User: How does this antibody Fv sit on its target, a glyoxalase/bleomycin resistance/dioxygenase family protein?

Target: MHANIARYGIILNSENFDECVAFYRDLFGLRELFKRDEDGFRLTCLEYGDGYLMIEQGGKAKSGIKSPEEGSFKLRFNVEDMAEALAKIRAWGIDAVITKNAWGRTINISDPDGNRVGVRDEAGFALQINA

Starting design: VH: EVQLQESGPSLVKPSQTLSLTCSVTGDSDSLLAWSWIRKFPGNKLEYMGYIAFNGKVYYHPSLKSRISITRDTSKNQHYLQLSSVTTEDTATYYCANEVDFYWGEGTLVTVSA VL: DIVLTQSPATLSVTPGDSVSLSCRASQSVDDLFHWYQQKSHESPRLLIKYMKTRESGIPSRFSGSGSGTDFTLSINSVETEDFGMYFCQQLYDYPYTFGGGTKLEIK

Computed backbone of the complex, before any changes:
Amino acid sequence: MHANIARYGIILNSENFDECVAFYRDLFGLRELFKRDEDGFRLTCLEYGDGYLMIEQGGKAKSGIKSPEEGSFKLRFNVEDMAEALAKIRAWGIDAVITKNAWGRTINISDPDGNRVGVRDEAGFALQINA
Amino acid sequence: EVQLQESGPSLVKPSQTLSLTCSVTGDSDSLLAWSWIRKFPGNKLEYMGYIAFNGKVYYHPSLKSRISITRDTSKNQHYLQLSSVTTEDTATYYCANEVDFYWGEGTLVTVSA
Amino acid sequence: DIVLTQSPATLSVTPGDSVSLSCRASQSVDDLFHWYQQKSHESPRLLIKYMKTRESGIPSRFSGSGSGTDFTLSINSVETEDFGMYFCQQLYDYPYTFGGGTKLEIK
Repeated sequence: MHANIARYGIILNSENFDECVAFYRDLFGLRELFKRDEDGFRLTCLEYGDGYLMIEQGGKAKSGIKSPEEGSFKLRFNVEDMAEALAKIRAWGIDAVITKNAWGRTINISDPDGNRVGVRDEAGFALQINA
Repeated sequence: EVQLQESGPSLVKPSQTLSLTCSVTGDSDSLLAWSWIRKFPGNKLEYMGYIAFNGKVYYHPSLKSRISITRDTSKNQHYLQLSSVTTEDTATYYCANEVDFYWGEGTLVTVSA
Repeated sequence: DIVLTQSPATLSVTPGDSVSLSCRASQSVDDLFHWYQQKSHESPRLLIKYMKTRESGIPSRFSGSGSGTDFTLSINSVETEDFGMYFCQQLYDYPYTFGGGTKLEIK
């Protein structure tokens, strides 16, 4: 099927709802598109590049980092300035480092539910896709 | 626009606790962490520590036994306490925002008998 | 602790000169590195963040360069308002540290 996809979206079911909304909205500076509270079921929809990240109540948190078997998806944020991103992550209170790979630089963290989250240099990614 | 203002005593006796307040006004939506930095006579700067958005604190190892950085988010205030001060703690004390690089005007604290 | 060594300690120049200030780190700090200016009786002002990004409102005559351990602040055509102290800072590893400063003064 060749659909004209207007927008991509990700729904994240979160047990620690308020903490995860704050993590994605405030650490990454994502604009809030809308929120709903329907009979105690809450969701918050955030801008995510040209798509959206909708955080909904639900899911199951882990006190540690979830394995790929516990959560197959890993959210990634490509950024222009990895040093600035690292500084903001540390200011949030997360001990993190930049990992240098042959193909680019990454920062690996987890959200308040233990879901894996990655940050990646956009310049390195752009080189990969334009090579 | 964000404004930072240090307040507290300008003179403290040796062995006492130095207590300073940083008051933040203006648009603080992008502010994630708050730091304290001091400048000694002779232009030496020392990063004393910070309190992260999630409440975790990071202290300079040489100060760890004497320093406390806390906050009251309802008042938009951050606090520095430095116990058991000596004349070597005489300095201009600044509060600063970790990520957006706003600095207060600084306050001179003299430790003298 | 990561030691930042600034040189020269004092740089005497005539307005219109172009100058370079050096800061050397005792180990790599990647691009987690800033330059500040501090004039008498003022708070430090950020000039260059993350090694080479000029802060908003800073004149284009200021530029930063370097890699890992060796960093340079360049001022093309020094103006009278540029005289004062210049400090480098690393935020690569805790405790964060500052250099000892370079005084830029009129010849």

Expert: It straddles the target helix running from Met82 to Trp92. VH covers the end around Ala91 and Trp92, while VL lies against Ala83, offers backbone hydrogen bonds to Arg90, and forms salt bridges with nearby Lys100 and Arg105.

All structures and outcomes here are computed, not measured, with each effect judged by comparing modelled interfaces. Numbering is sequential along each chain, and residues without a VH or VL label are the target's.

User: What does VH Tyr58Arg with VL Leu32Ile/Tyr50Arg do?

Expert: It is predicted to be tolerated, so the start remains the running best. VL Arg50 in CDR-L2 trades contact with Ala87 for a salt bridge to Asp81, VH Arg58 pairs with Asp95, and VL Ile32 loses Leu86. The new charge pairs may merely offset lost packing.

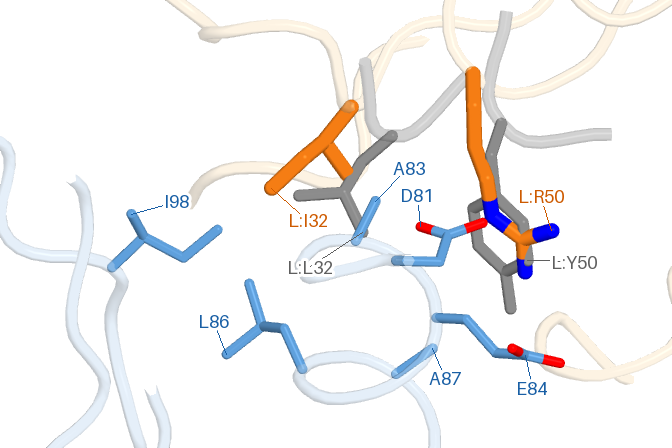
VL Tyr50Arg and Leu32Ile near Asp81, Ala83 and Leu86, with old side chains gray, new ones orange and target residues blue. These views use one predicted model apiece and draw its polar contacts as dashes; the description keeps to bonds found in a majority of the models.

User: And VH Lys56Asn with VL Leu32Asp/Tyr92Gln?

Expert: This variant is predicted to weaken binding and is dropped. VH Asn56 gains a hydrogen bond to the Gly93 backbone, and VL Gln92 keeps the backbone bond to Arg90. VL Asp32 in CDR-L1 loses Leu86 and sets a charge against nonpolar Ala83, a plausible cost.

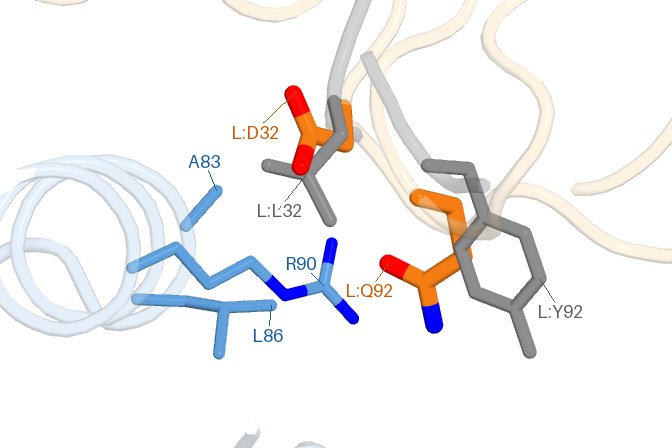
VL Leu32Asp/Tyr92Gln with Ala83, Leu86 and Arg90.

User: What about VH Leu32Phe/Lys56Arg with VL Thr53His?

Expert: The prediction is neutral, and the start stays. VH Phe32 in CDR-H1 gives up leucine's contacts with Lys88, Ala91 and Trp92, while VH Arg56 only grazes the target and VL His53 makes no lasting contact. A new hydrogen bond from VL Tyr96 to Arg90 may compensate.

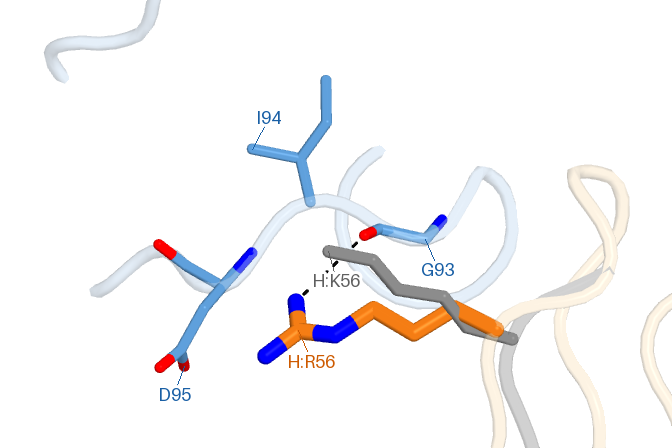
VH Lys56Arg beside Gly93, Ile94 and Asp95.

User: How does VH Leu32Thr with VL Asp31Asn/Tyr92Thr fare?

Expert: It is predicted to be tolerated, but is not kept. VH Thr32 sheds most of leucine's packing. VL Asn31 loses the Arg105 salt bridge, which VL Asp30 takes over. VL Thr92 still holds Arg90, since that bond uses its backbone.

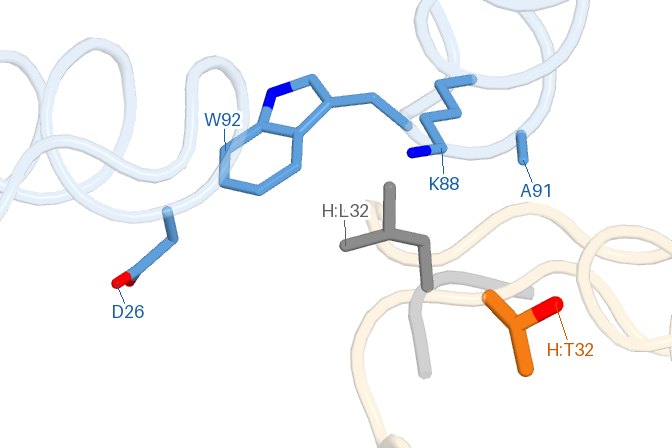
VH Leu32Thr near Lys88, Ala91 and Trp92.

User: What happens with VL Leu32Trp/Tyr50Asn/Tyr96Trp?

Expert: Binding is predicted to weaken sharply, and the variant is discarded. No reliable placement emerges, so its contacts are unknown. The original residues lie against the helix or skim Arg90, where two tryptophans may be too bulky.

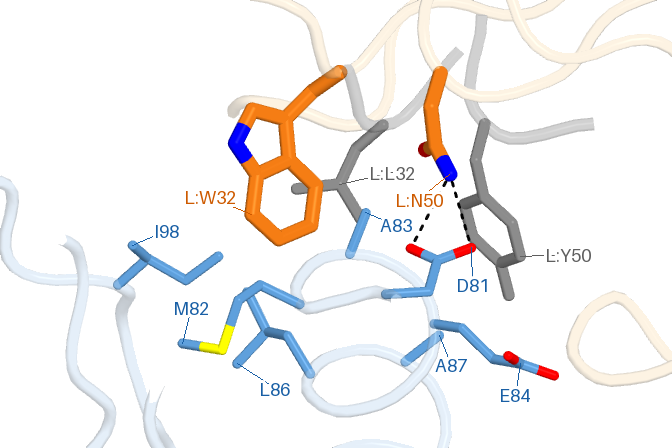
VL Leu32Trp/Tyr50Asn with Ala83, Glu84, Leu86 and Ala87.

User: And VH Phe53Ile/Asn54Thr with VL Asp31Tyr?

Expert: This is predicted to be advantageous and becomes the running best. VL Tyr31 in CDR-L1 replaces a salt bridge with packing against Arg105 and Ala83, plus a hydrogen bond to the Ala83 backbone. VL Asp30 switches from Lys100 to Arg105.

In CDR-H2, VH Ile53 adds packing against Ala91, while VH Thr54 keeps a hydrogen bond to Trp92 but loses Gly93. Tyrosine's ring and hydroxyl seem suited to their partly nonpolar patch, though no substitution can be credited alone.

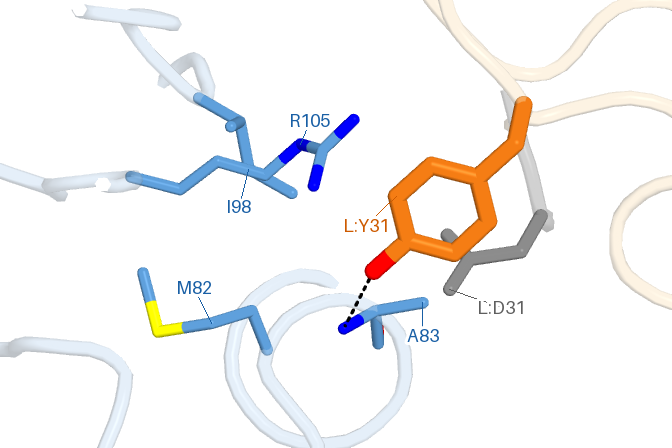
VL Asp31Tyr among Met82, Ala83, Ile98 and Arg105.

User: What does VH Ala33Gly/Ile53Arg/Val99Ser do?

Expert: It is predicted to be damaging and is set aside. VH Arg53 gains a salt bridge to Asp26, but VH Gly33 in CDR-H1 and VH Ser99 in CDR-H3 now only brush Ala91 and Ala87, respectively. Nonpolar contact with these alanines may matter more than an extra charge pair.

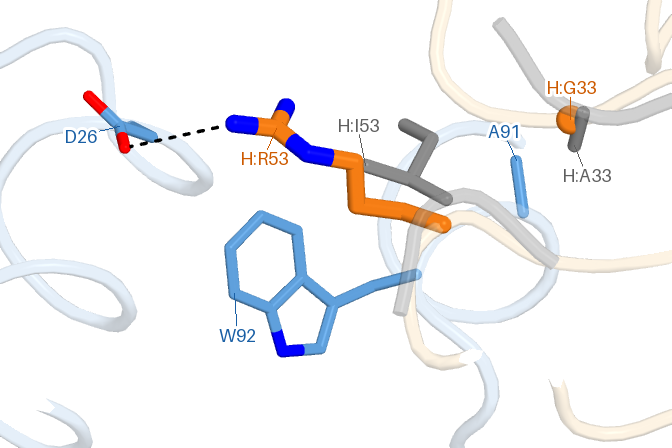
VH Ala33Gly/Ile53Arg near Asp26, Ala91 and Trp92.

User: How about VL Asp30Ser/Lys49Ala/Tyr50Phe?

Expert: The predicted damage is large, so the running best stands. The complex cannot be modelled with confidence. Serine removes the charge that pairs with Arg105, a possible cause, but effects from framework VL Lys49 or the VL Tyr50 hydroxyl cannot be excluded.

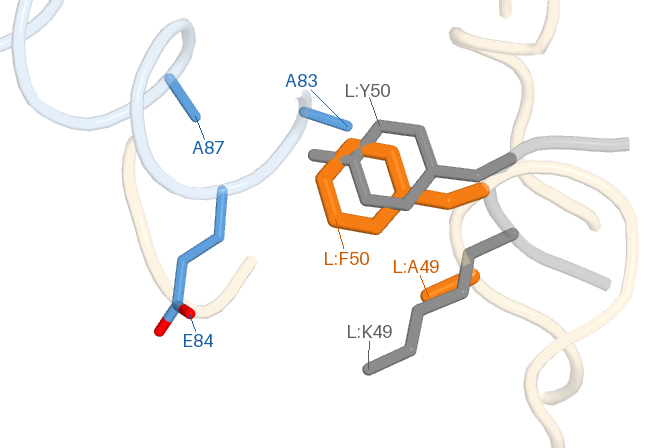
VL Lys49Ala/Tyr50Phe with Ala83, Glu84 and Ala87.

User: And VL Asp30Trp/Tyr31Trp/Asp93Lys?

Expert: These are predicted to weaken binding greatly and are not adopted. Lysine could relieve the repulsion between VL Asp93 and target Asp95, but there is no trustworthy structure to show it. The tryptophans remove the acid facing Arg105 and the tyrosine bonded to Ala83, and may crowd CDR-L1.

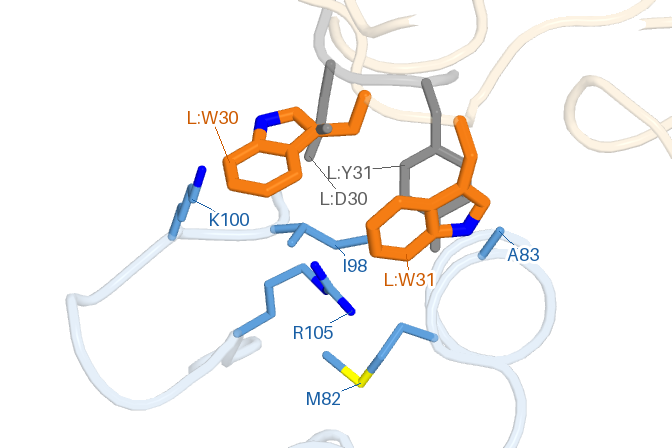
VL Asp30Trp/Tyr31Trp with Ala83, Lys100 and Arg105.

User: What comes of VH Ala52Leu/Ile53Gln with VL Lys49His?

Expert: It is predicted to be severely damaging and is dropped. Its binding geometry is uncertain. VH Ala52 in CDR-H2 sits close to the stretch from Arg90 to Gly93, so leucine may not fit, and glutamine puts a polar group where isoleucine meets Ala91 and Trp92.

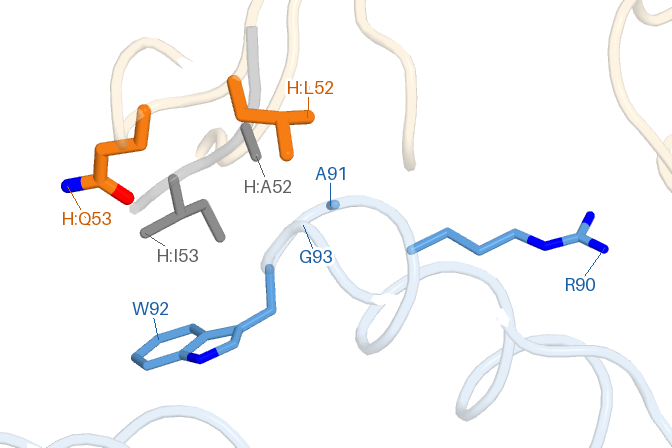
VH Ala52Leu/Ile53Gln with Arg90, Ala91, Trp92 and Gly93.

User: What about VH Leu32Glu/Lys56Arg with VL Thr53Arg?

Expert: The variant is predicted to strengthen binding, and all three substitutions carry forward. VL Arg53 in CDR-L2 forms a salt bridge to Asp81, where threonine has no stable contact. VH position 32 stays off the target and VH Arg56 still just skims Gly93, so the bridge is the likeliest contributor, though VH Tyr50 also gains packing against Arg90.

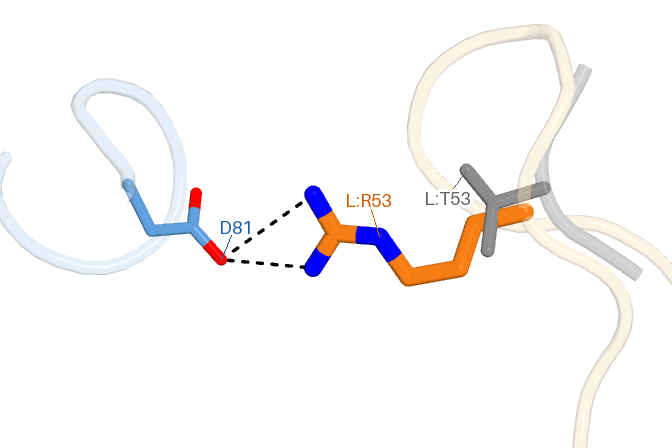
VL Thr53Arg beside Asp81.

User: And VH Tyr58Asn/Phe101Ala with VL Tyr94Arg?

Expert: Predicted binding is about unchanged, as is the running best. Neither VH position engages the target before or after. VL Arg94 in CDR-L3 loses tyrosine's packing against Arg90, perhaps balanced by VL Leu32 gaining Leu86.

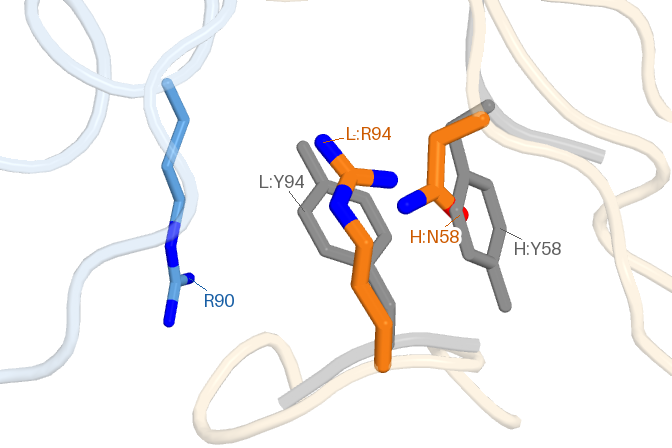
VL Tyr94Arg and VH Tyr58Asn with Arg90.

User: How does VH Ser30Ala/Arg56Tyr with VL Phe33Leu fare?

Expert: It is predicted to be advantageous, making it the running best. VH Tyr56 in CDR-H2 rests against Gly93, which arginine hardly reaches. Glycine leaves its backbone exposed, plausibly a good seat for a flat ring. The other two positions make no persistent contact, though indirect effects are possible.

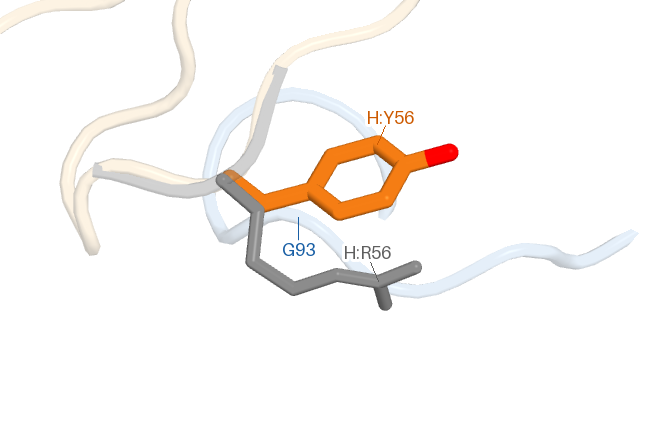
VH Arg56Tyr beside Gly93.

User: What does VH Ala52Leu/Val99Ile with VL Tyr94Gln do?

Expert: Much weaker binding is predicted, and the variant is discarded. No dependable arrangement emerges. Packing against Ala87 and Arg90 may suffer, and both variants carrying VH Leu52 fare very badly, suggesting a tight space without isolating the cause.

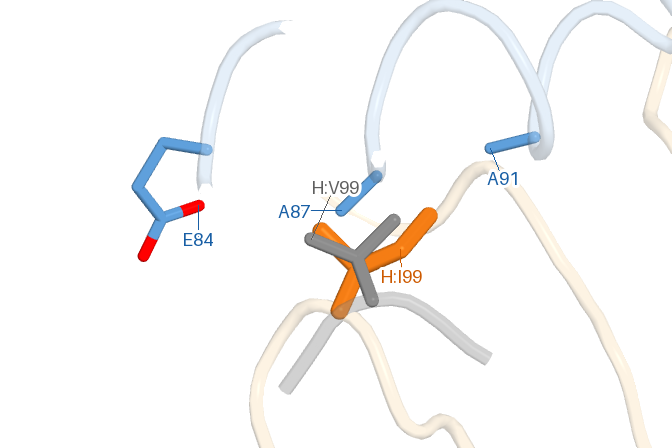
VH Val99Ile, laid onto the earlier design's pose, near Glu84, Ala87 and Ala91.

User: And VL Asp30Tyr/Tyr31Thr/Arg53Trp?

Expert: This is predicted to be damaging and is not kept. VL Tyr30 contacts Ile98 and hydrogen bonds to Arg105, but the salt bridges to Arg105 and Asp81 disappear, as does the one from VL Lys49 to Glu84. VL Thr31 also loses tyrosine's hold on Ala83. The losses apparently outweigh the new packing.

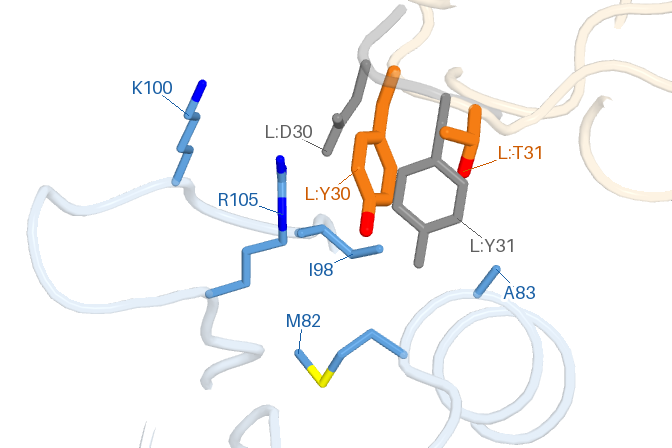
VL Asp30Tyr/Tyr31Thr with Ala83, Ile98 and Arg105.

User: What about VH Trp34Tyr with VL Arg53Lys/Arg54Leu?

Expert: It is predicted to be tolerated, leaving the running best in place. VL Lys53 bridges to both Asp81 and Glu84, suggesting that either positive side chain serves. The other two positions remain out of contact, and VH Val99 shifts from Ala87 to Lys88.

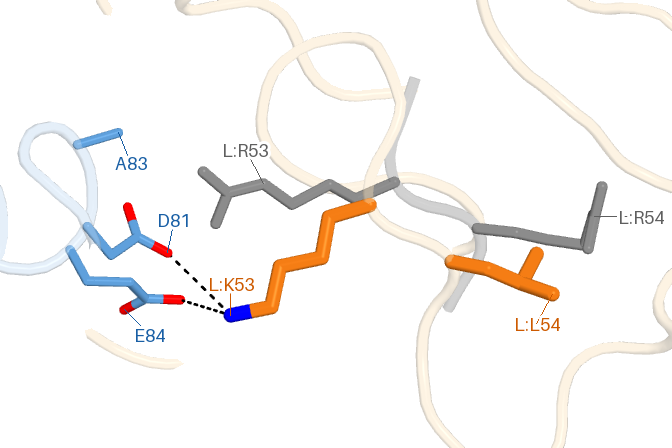
VL Arg53Lys/Arg54Leu near Asp81, Ala83 and Glu84.

User: Which design is best overall, and what does this target want?

Expert: The best carries VH Ser30Ala/Leu32Glu/Phe53Ile/Asn54Thr/Lys56Tyr and VL Asp31Tyr/Phe33Leu/Thr53Arg. Together these are predicted to strengthen binding greatly over the start, with a confidently modelled interface.

Final design: VH: EVQLQESGPSLVKPSQTLSLTCSVTGDSDALEAWSWIRKFPGNKLEYMGYIAITGYVYYHPSLKSRISITRDTSKNQHYLQLSSVTTEDTATYYCANEVDFYWGEGTLVTVSA VL: DIVLTQSPATLSVTPGDSVSLSCRASQSVDYLLHWYQQKSHESPRLLIKYMKRRESGIPSRFSGSGSGTDFTLSINSVETEDFGMYFCQQLYDYPYTFGGGTKLEIK

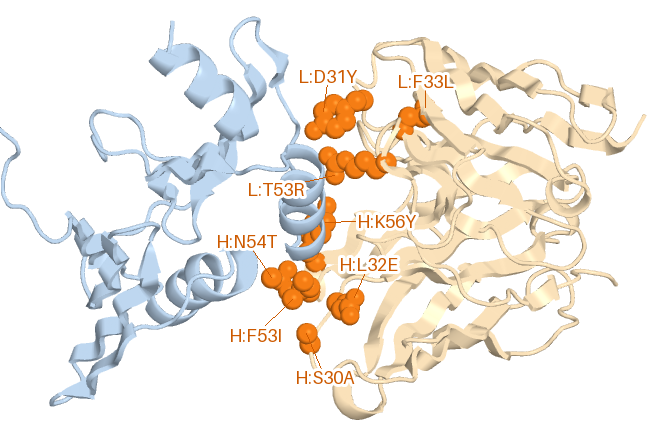
The final complex, with the target pale blue, the binder pale orange and side chains that differ from the start as orange spheres.

The predictions favor nonpolar packing along the helix with complementary charges at its edges, although substitutions come in groups and individual roles are inferred. On VL, that means an acid at 30 for Arg105, tyrosine at 31 and an aliphatic residue at 32 against Ala83, and arginine or lysine at 53 for Asp81. CDR-L3 holds Arg90 through the backbone of VL 91 and 92 and the tyrosines at VL 94 and 96.

On VH, they favor alanine at 33 and isoleucine at 53 against Ala91, threonine at 54 bonded to the Trp92 backbone, tyrosine at 56 over Gly93, and valine at 99 against Ala87. They argue against enlarging VH 52, placing tryptophan at VL 30 to 32, putting an acid at VL 32, trimming the nonpolar contacts at VH 33 and 99, or removing the charges facing Arg105 and Asp81.